Reading an antibody interface on a lipocalin-like protein

The target is a lipocalin-like domain-containing protein from Cytophagia, possibly just one domain of it: MKTYLKLFILLAIVGQSCAKRKTDPTLSDLLNGTFKAKEVKEATLVVFREGAASNIIPGYSKYRITFLVTSSGRRNVKLTEYSGEVFEGTWSFDEANKLLTFNNLSPRPAAGNLAFNVDKLEKGTLILRNTKPNPKTGETLNQYSLVPE

The starting binder is an antibody Fv: VH: DVQLQESGPSLVKPSQTLSLTCSVTGDPNNMLIWSWIRKFPGNRLEYMGYVTIDGDVGYNPSLKSRISITRDTSKNQYYLDLNSVTTEDTATYYCANLPRGYWGQGTLVTVSA VL: DIVLTQSPATLSVTPGNSVSLSCRASQSDDSRLHWYQQKSHESPRLLIKYTFLRASGIPSRFSGSGSGTDFTLSINSVETEDFGMYFCQQSQDPPYTFGGGTKLEIK

The site is mostly loops: the target's T131 to L141, I56 and I57, and Y82 and S83, with E42 and L45 on a neighboring strand. Residues are numbered sequentially along each chain, not by an antibody convention. All structures here, and all gains or losses in binding, are computed rather than measured. Each mutant is compared with the best design so far, the parent sequence.

1. Can a mutant with heavy-chain P99→S and light-chain Y50→M and L53→I out-bind the parent sequence? No, it is predicted to fall short. Light-chain Y50 hydrogen-bonds to the target's E42 and lies against L45, V47, I56 and I57; methionine retains only I57. Light-chain residue 53 moves from the target's I56 to L45. Heavy-chain S99 gains a hydrogen bond to the target's G138 backbone, apparently too little compensation.

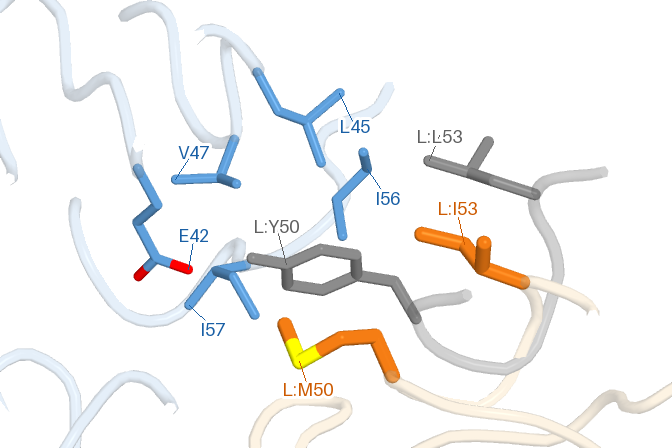
Light-chain Y50→M and L53→I near the target's E42, L45, I56 and I57, with old side chains gray, new ones orange and target residues blue. Dashes in these pictures mark polar contacts in a single prediction; the text goes by what most predictions agree on, which may be fewer bonds.

2. If we introduce heavy-chain D56→S and light-chain Y50→T, does binding go down? Yes, it drops in the model. Heavy-chain serine trades a salt bridge with the target's K132 for a hydrogen bond to R108. Light-chain threonine loses the bond to the target's E42 and only grazes I56 and I57. The pose shifts, and either loss could be responsible.

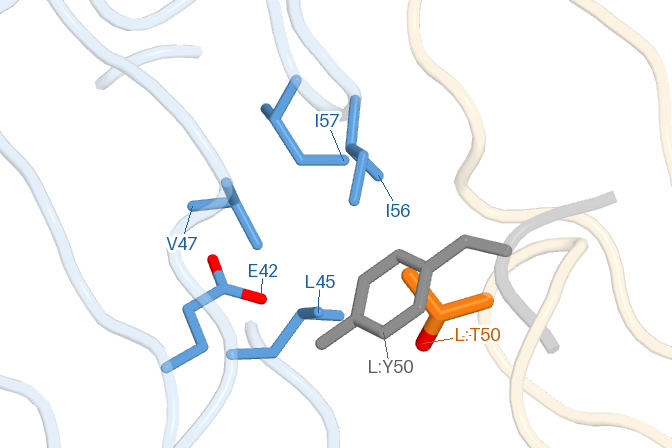
Light-chain Y50→T near the target's E42, L45, I56 and I57.

3. Light-chain S91→E and Q92→F would impair recognition of the target. True? True, as predicted. S91 makes a backbone-to-backbone hydrogen bond with the target's G138; glutamate presses against that glycine without the bond. Phenylalanine, like the glutamine before it, only brushes the target's Y82 and K136, adding bulk for little apparent return.

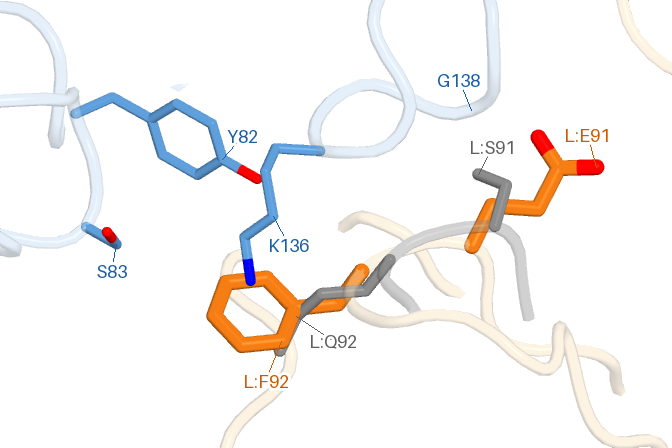
Light-chain S91→E and Q92→F beside the target's Y82, K136 and G138.

4. If the binder carried light-chain L53→F and S91→I, would binding get stronger? No, it is expected to weaken greatly. I91 keeps the backbone bond but brings a branched side chain against the target's G138, possibly crowding it. F53 leaves the target's I56 for L45, and light-chain Y50 loses touch with V47.

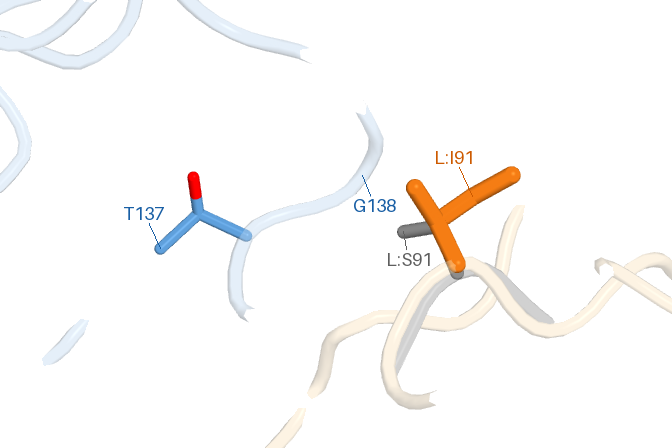
Light-chain S91→I beside the target's T137 and G138.

5. Can heavy-chain L32→F and Y50→Q, with light-chain P94→A, beat the parent sequence? No, the prediction is weaker binding. Heavy-chain F32 adds the target's P133 to its L141 contact, and Q50 hydrogen-bonds to E139 where the tyrosine rested against it. But light-chain A94 lets go of the target's P135, and heavy-chain D56 loses packing against K132. The lost packing may outweigh the gains.

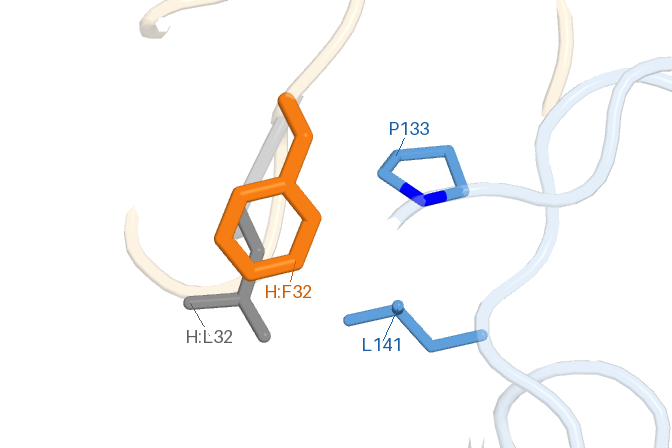
Heavy-chain L32→F near the target's P133 and L141.

6. With heavy-chain P99→Q and light-chain Q92→A, does binding go down? No, computed binding goes up. Heavy-chain P99 sits against the target's T140, whereas glutamine just skims A43 and T140. Light-chain A92 has the same faint contacts as its predecessor, so the contacts do not explain the gain. Both changes enter the parent sequence.

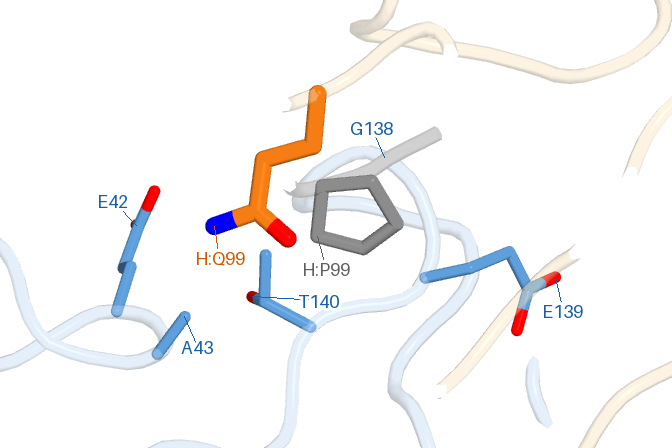
Heavy-chain P99→Q near the target's A43, G138 and T140.

7. Suppose we claim that heavy-chain D54→R and D56→N impair recognition. Is that so? No, predicted recognition stays about steady. In this parent, the two aspartates only graze the target's T131 and K132, so there seems little to lose. N56 remains peripheral, and R54 brings its positive charge near the target's R129 with no evident net cost. The parent sequence stays.

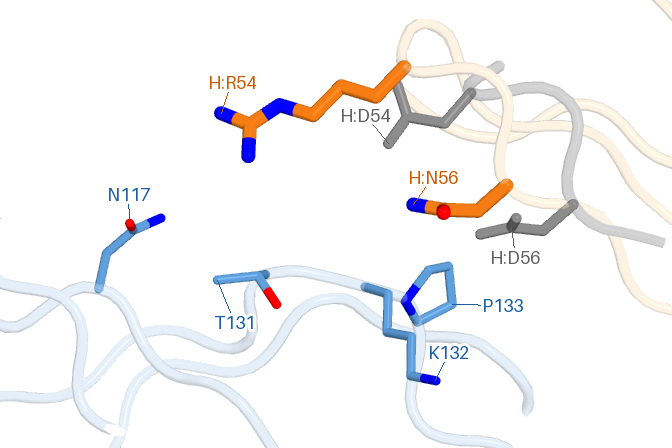
Heavy-chain D54→R and D56→N near the target's T131, K132 and P133.

8. Would heavy-chain Y50→D and light-chain D30→N strengthen binding? No, the model has it weakening instead. Heavy-chain Y50 lies against the target's E139 and hydrogen-bonds to it; aspartate replaces both interactions with a nearby like charge. That repulsion is the likelier culprit, since light-chain N30 keeps contact with the target's Y82 and adds S83.

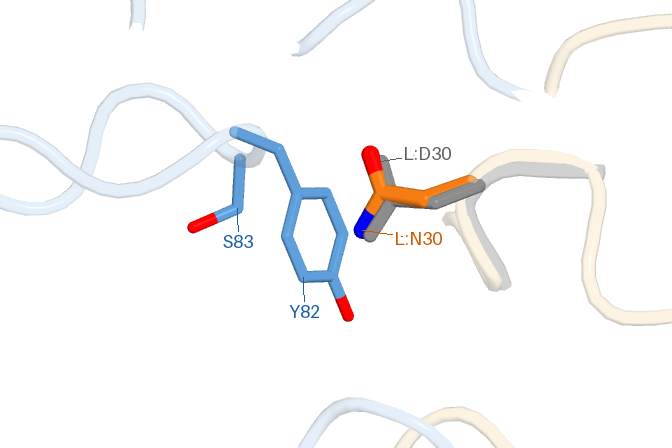
Light-chain D30→N beside the target's Y82 and S83.

9. Can the light-chain D30→F, P94→S mutant out-bind its parent? Yes, by prediction it can. F30 covers the target's Y82 and S83. Asparagine reached both too, but an aromatic ring may suit the tyrosine better. S94 loosens the contact with the target's P135, light-chain Y96 gains a hydrogen bond to the E139 backbone, and heavy-chain L32 loses L141. Neither change can be credited alone, and both are carried forward.

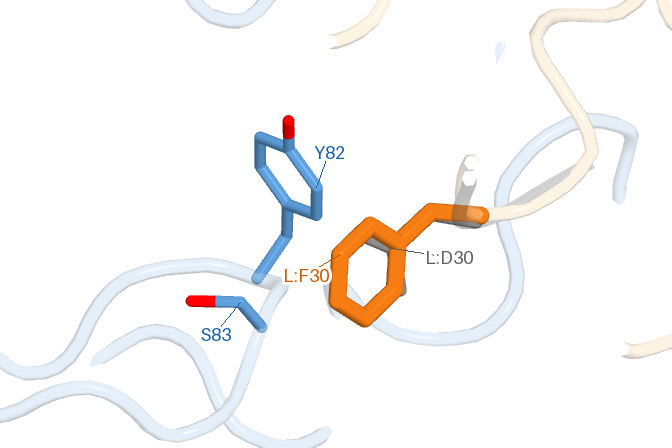
Light-chain D30→F beside the target's Y82 and S83.

10. If we add heavy-chain I33→V and light-chain D29→L and F52→R, does binding drop? No, it is predicted to rise. Heavy-chain V33 eases off the target's P133, light-chain R52 gives up phenylalanine's contact with I56, and light-chain residue 29 makes no stable contact in either form. The benefit may be indirect: heavy-chain L32 regains the target's L141, and light-chain D93 now lies against K136. All three changes join the parent sequence.

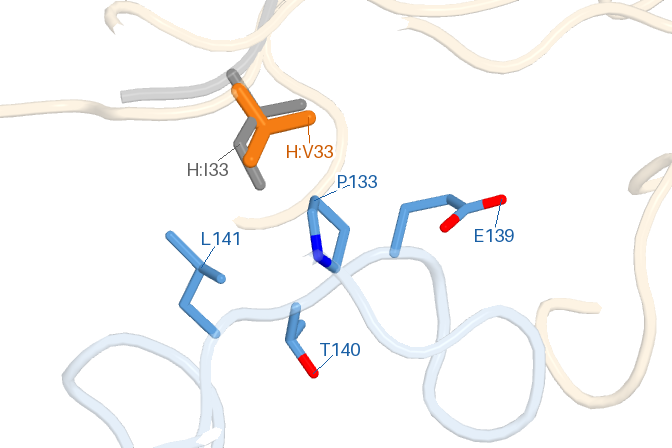
Heavy-chain I33→V near the target's P133, E139 and L141.

11. Light-chain A92→L and D93→W would impair recognition. True? True, according to the model. D93 forms a salt bridge with the target's K136; tryptophan touches K136 and A110 but cannot supply the opposite charge, which plausibly explains the loss. Leucine at 92 makes no firmer contact than alanine.

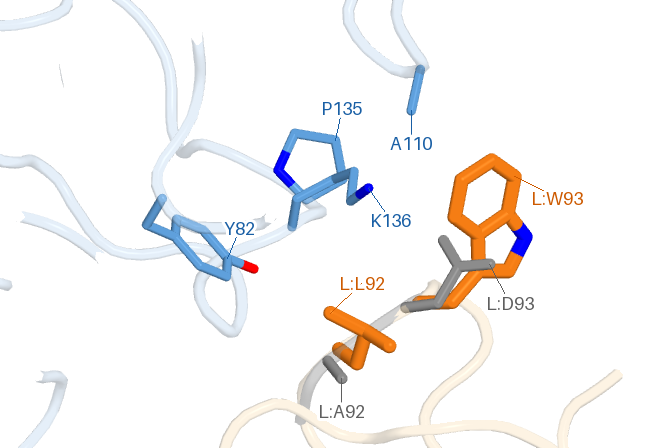
Light-chain A92→L and D93→W near the target's Y82, A110 and K136.

12. With light-chain A55→E and Y96→L, would binding get stronger? No, it is expected to stay about the same, and the parent sequence is kept. Residue 55 has no lasting target contact either way. Y96 hydrogen-bonds to the target's P135 backbone and to E139, whereas leucine merely rests on G138. New packing elsewhere, including heavy-chain V33 against the target's L141, may compensate.

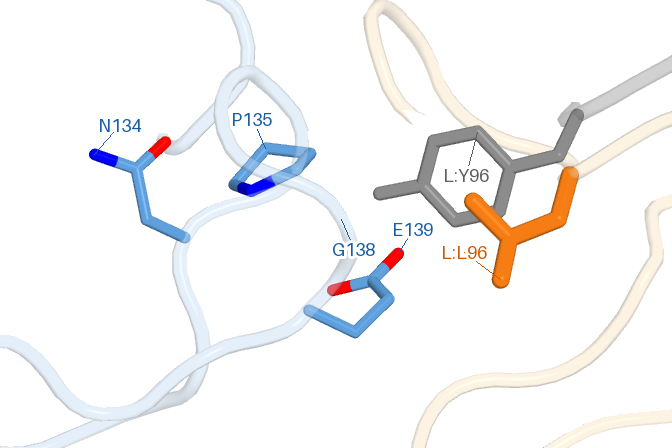
Light-chain Y96→L near the target's P135, G138 and E139.

13. Can light-chain S91→G with Y96→L out-bind the parent sequence? No, it ties in the prediction and is not adopted. Glycine preserves the bond to the target's G138, which needs no side chain. L96 touches the target's G138 and E139 without tyrosine's hydrogen bonds. Heavy-chain Q99, by now bonded to the target's G138 backbone, loses that link, as light-chain R32 does with K136, while heavy-chain V33 gains packing that may offset these losses.

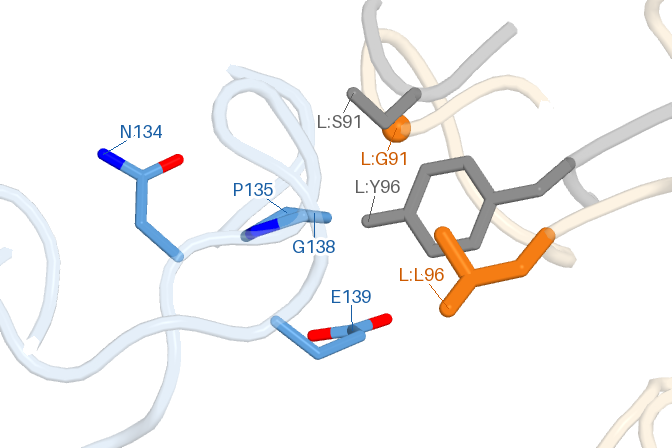
Light-chain S91→G and Y96→L near the target's P135, G138 and E139.

14. Does binding go down with heavy-chain Y50→M and light-chain Y96→W? Yes, modelled binding drops. Heavy-chain M50 still touches the target's P133 and E139. Light-chain W96 loses tyrosine's hydrogen bonds, but so did leucine without a net penalty, making bulk a likelier suspect. Heavy-chain Q99 also loses the target's G138 and T140, and heavy-chain L32 loses L141. The methionine may share the blame.

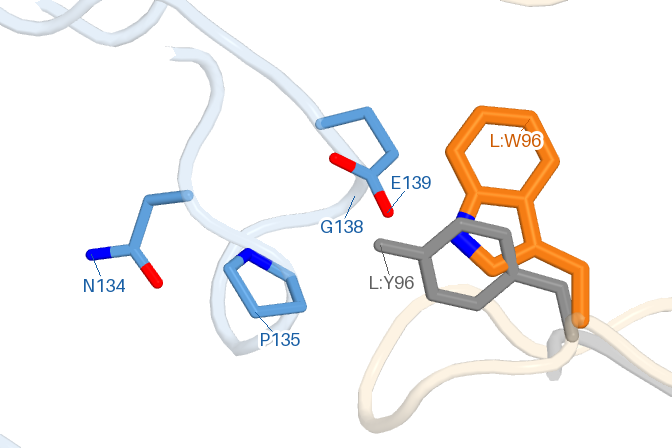
Light-chain Y96→W near the target's P135, G138 and E139.

15. Is it true that light-chain R32→N, Y50→W and Y96→W would impair recognition? It is, and the predicted loss is large. In the parent, light-chain R32 forms a salt bridge with the target's E42, hydrogen-bonds to Y82 and the K136 backbone, and lies against I57 and T137. Asparagine is short and uncharged, and tryptophan lacks the hydroxyl that light-chain Y50 offers E42. Losing both partners of E42 may be decisive, but the mutant cannot be placed reliably, so its contacts are unknown.

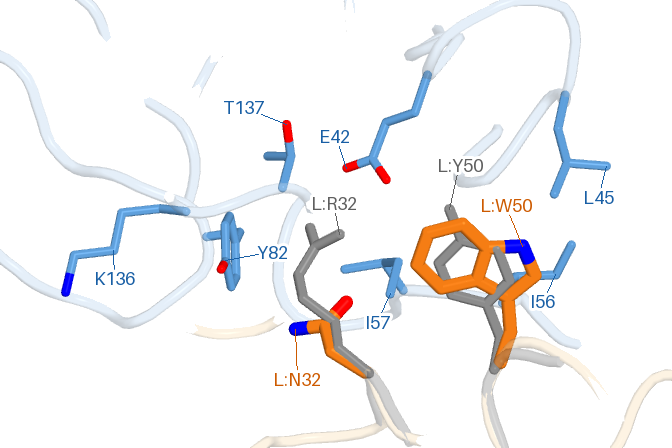
Light-chain R32→N and Y50→W, laid onto the parent's pose, near the target's E42, I57, Y82 and K136.

16. If the binder carried light-chain S31→F and Y96→F, would it bind more strongly? No, computed binding is about the same, so the parent sequence stands. F31 turns a glancing contact with the target's P58 into a firm one. F96 stays against the target's G138 and E139 without hydrogen bonds, while light-chain S94 picks up a bond to E139, perhaps standing in for the missing hydroxyl.

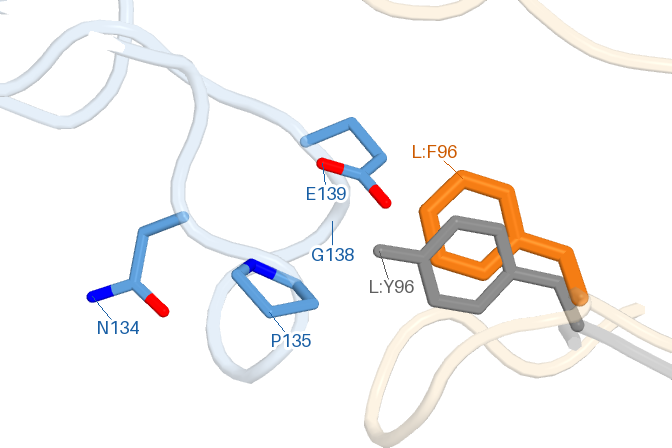
Light-chain Y96→F near the target's P135, G138 and E139.

The best design is mutant 10, predicted to bind far better than the start, with a confidently modelled interface. It carries heavy-chain I33→V and P99→Q, and light-chain D29→L, D30→F, F52→R, Q92→A and P94→S.

Its sequences: VH: DVQLQESGPSLVKPSQTLSLTCSVTGDPNNMLVWSWIRKFPGNRLEYMGYVTIDGDVGYNPSLKSRISITRDTSKNQYYLDLNSVTTEDTATYYCANLQRGYWGQGTLVTVSA VL: DIVLTQSPATLSVTPGNSVSLSCRASQSLFSRLHWYQQKSHESPRLLIKYTRLRASGIPSRFSGSGSGTDFTLSINSVETEDFGMYFCQQSADSPYTFGGGTKLEIK

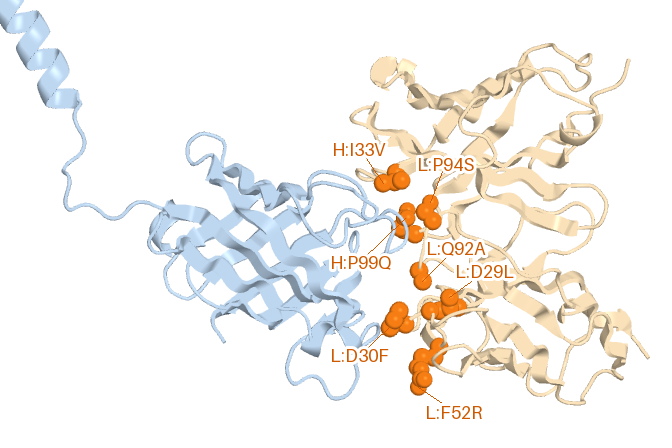
The whole final complex, with the target pale blue, the binder pale orange and side chains that differ from the start as orange spheres.

So what does this target want? Because changes came in groups, each preference is an inference. In the light chain, the predictions favor R32 and Y50 converging on the target's E42 and covering the hydrophobic patch around I57, with L53 against I56. They favor an aromatic residue at 30 against the target's Y82, an acid at 93 opposite K136, and small residues at 91 and 92. Light-chain position 96 appears to accept tyrosine, phenylalanine or leucine.

In the heavy chain, the predictions favor Y50 against the target's P133 and E139, L32 against L141, and Q99 reaching the G138 backbone. They argue against an acid facing the target's E139, bulk at light-chain 91 or 92, tryptophan at light-chain 93 or 96, and replacing the tyrosine at position 50 of either chain.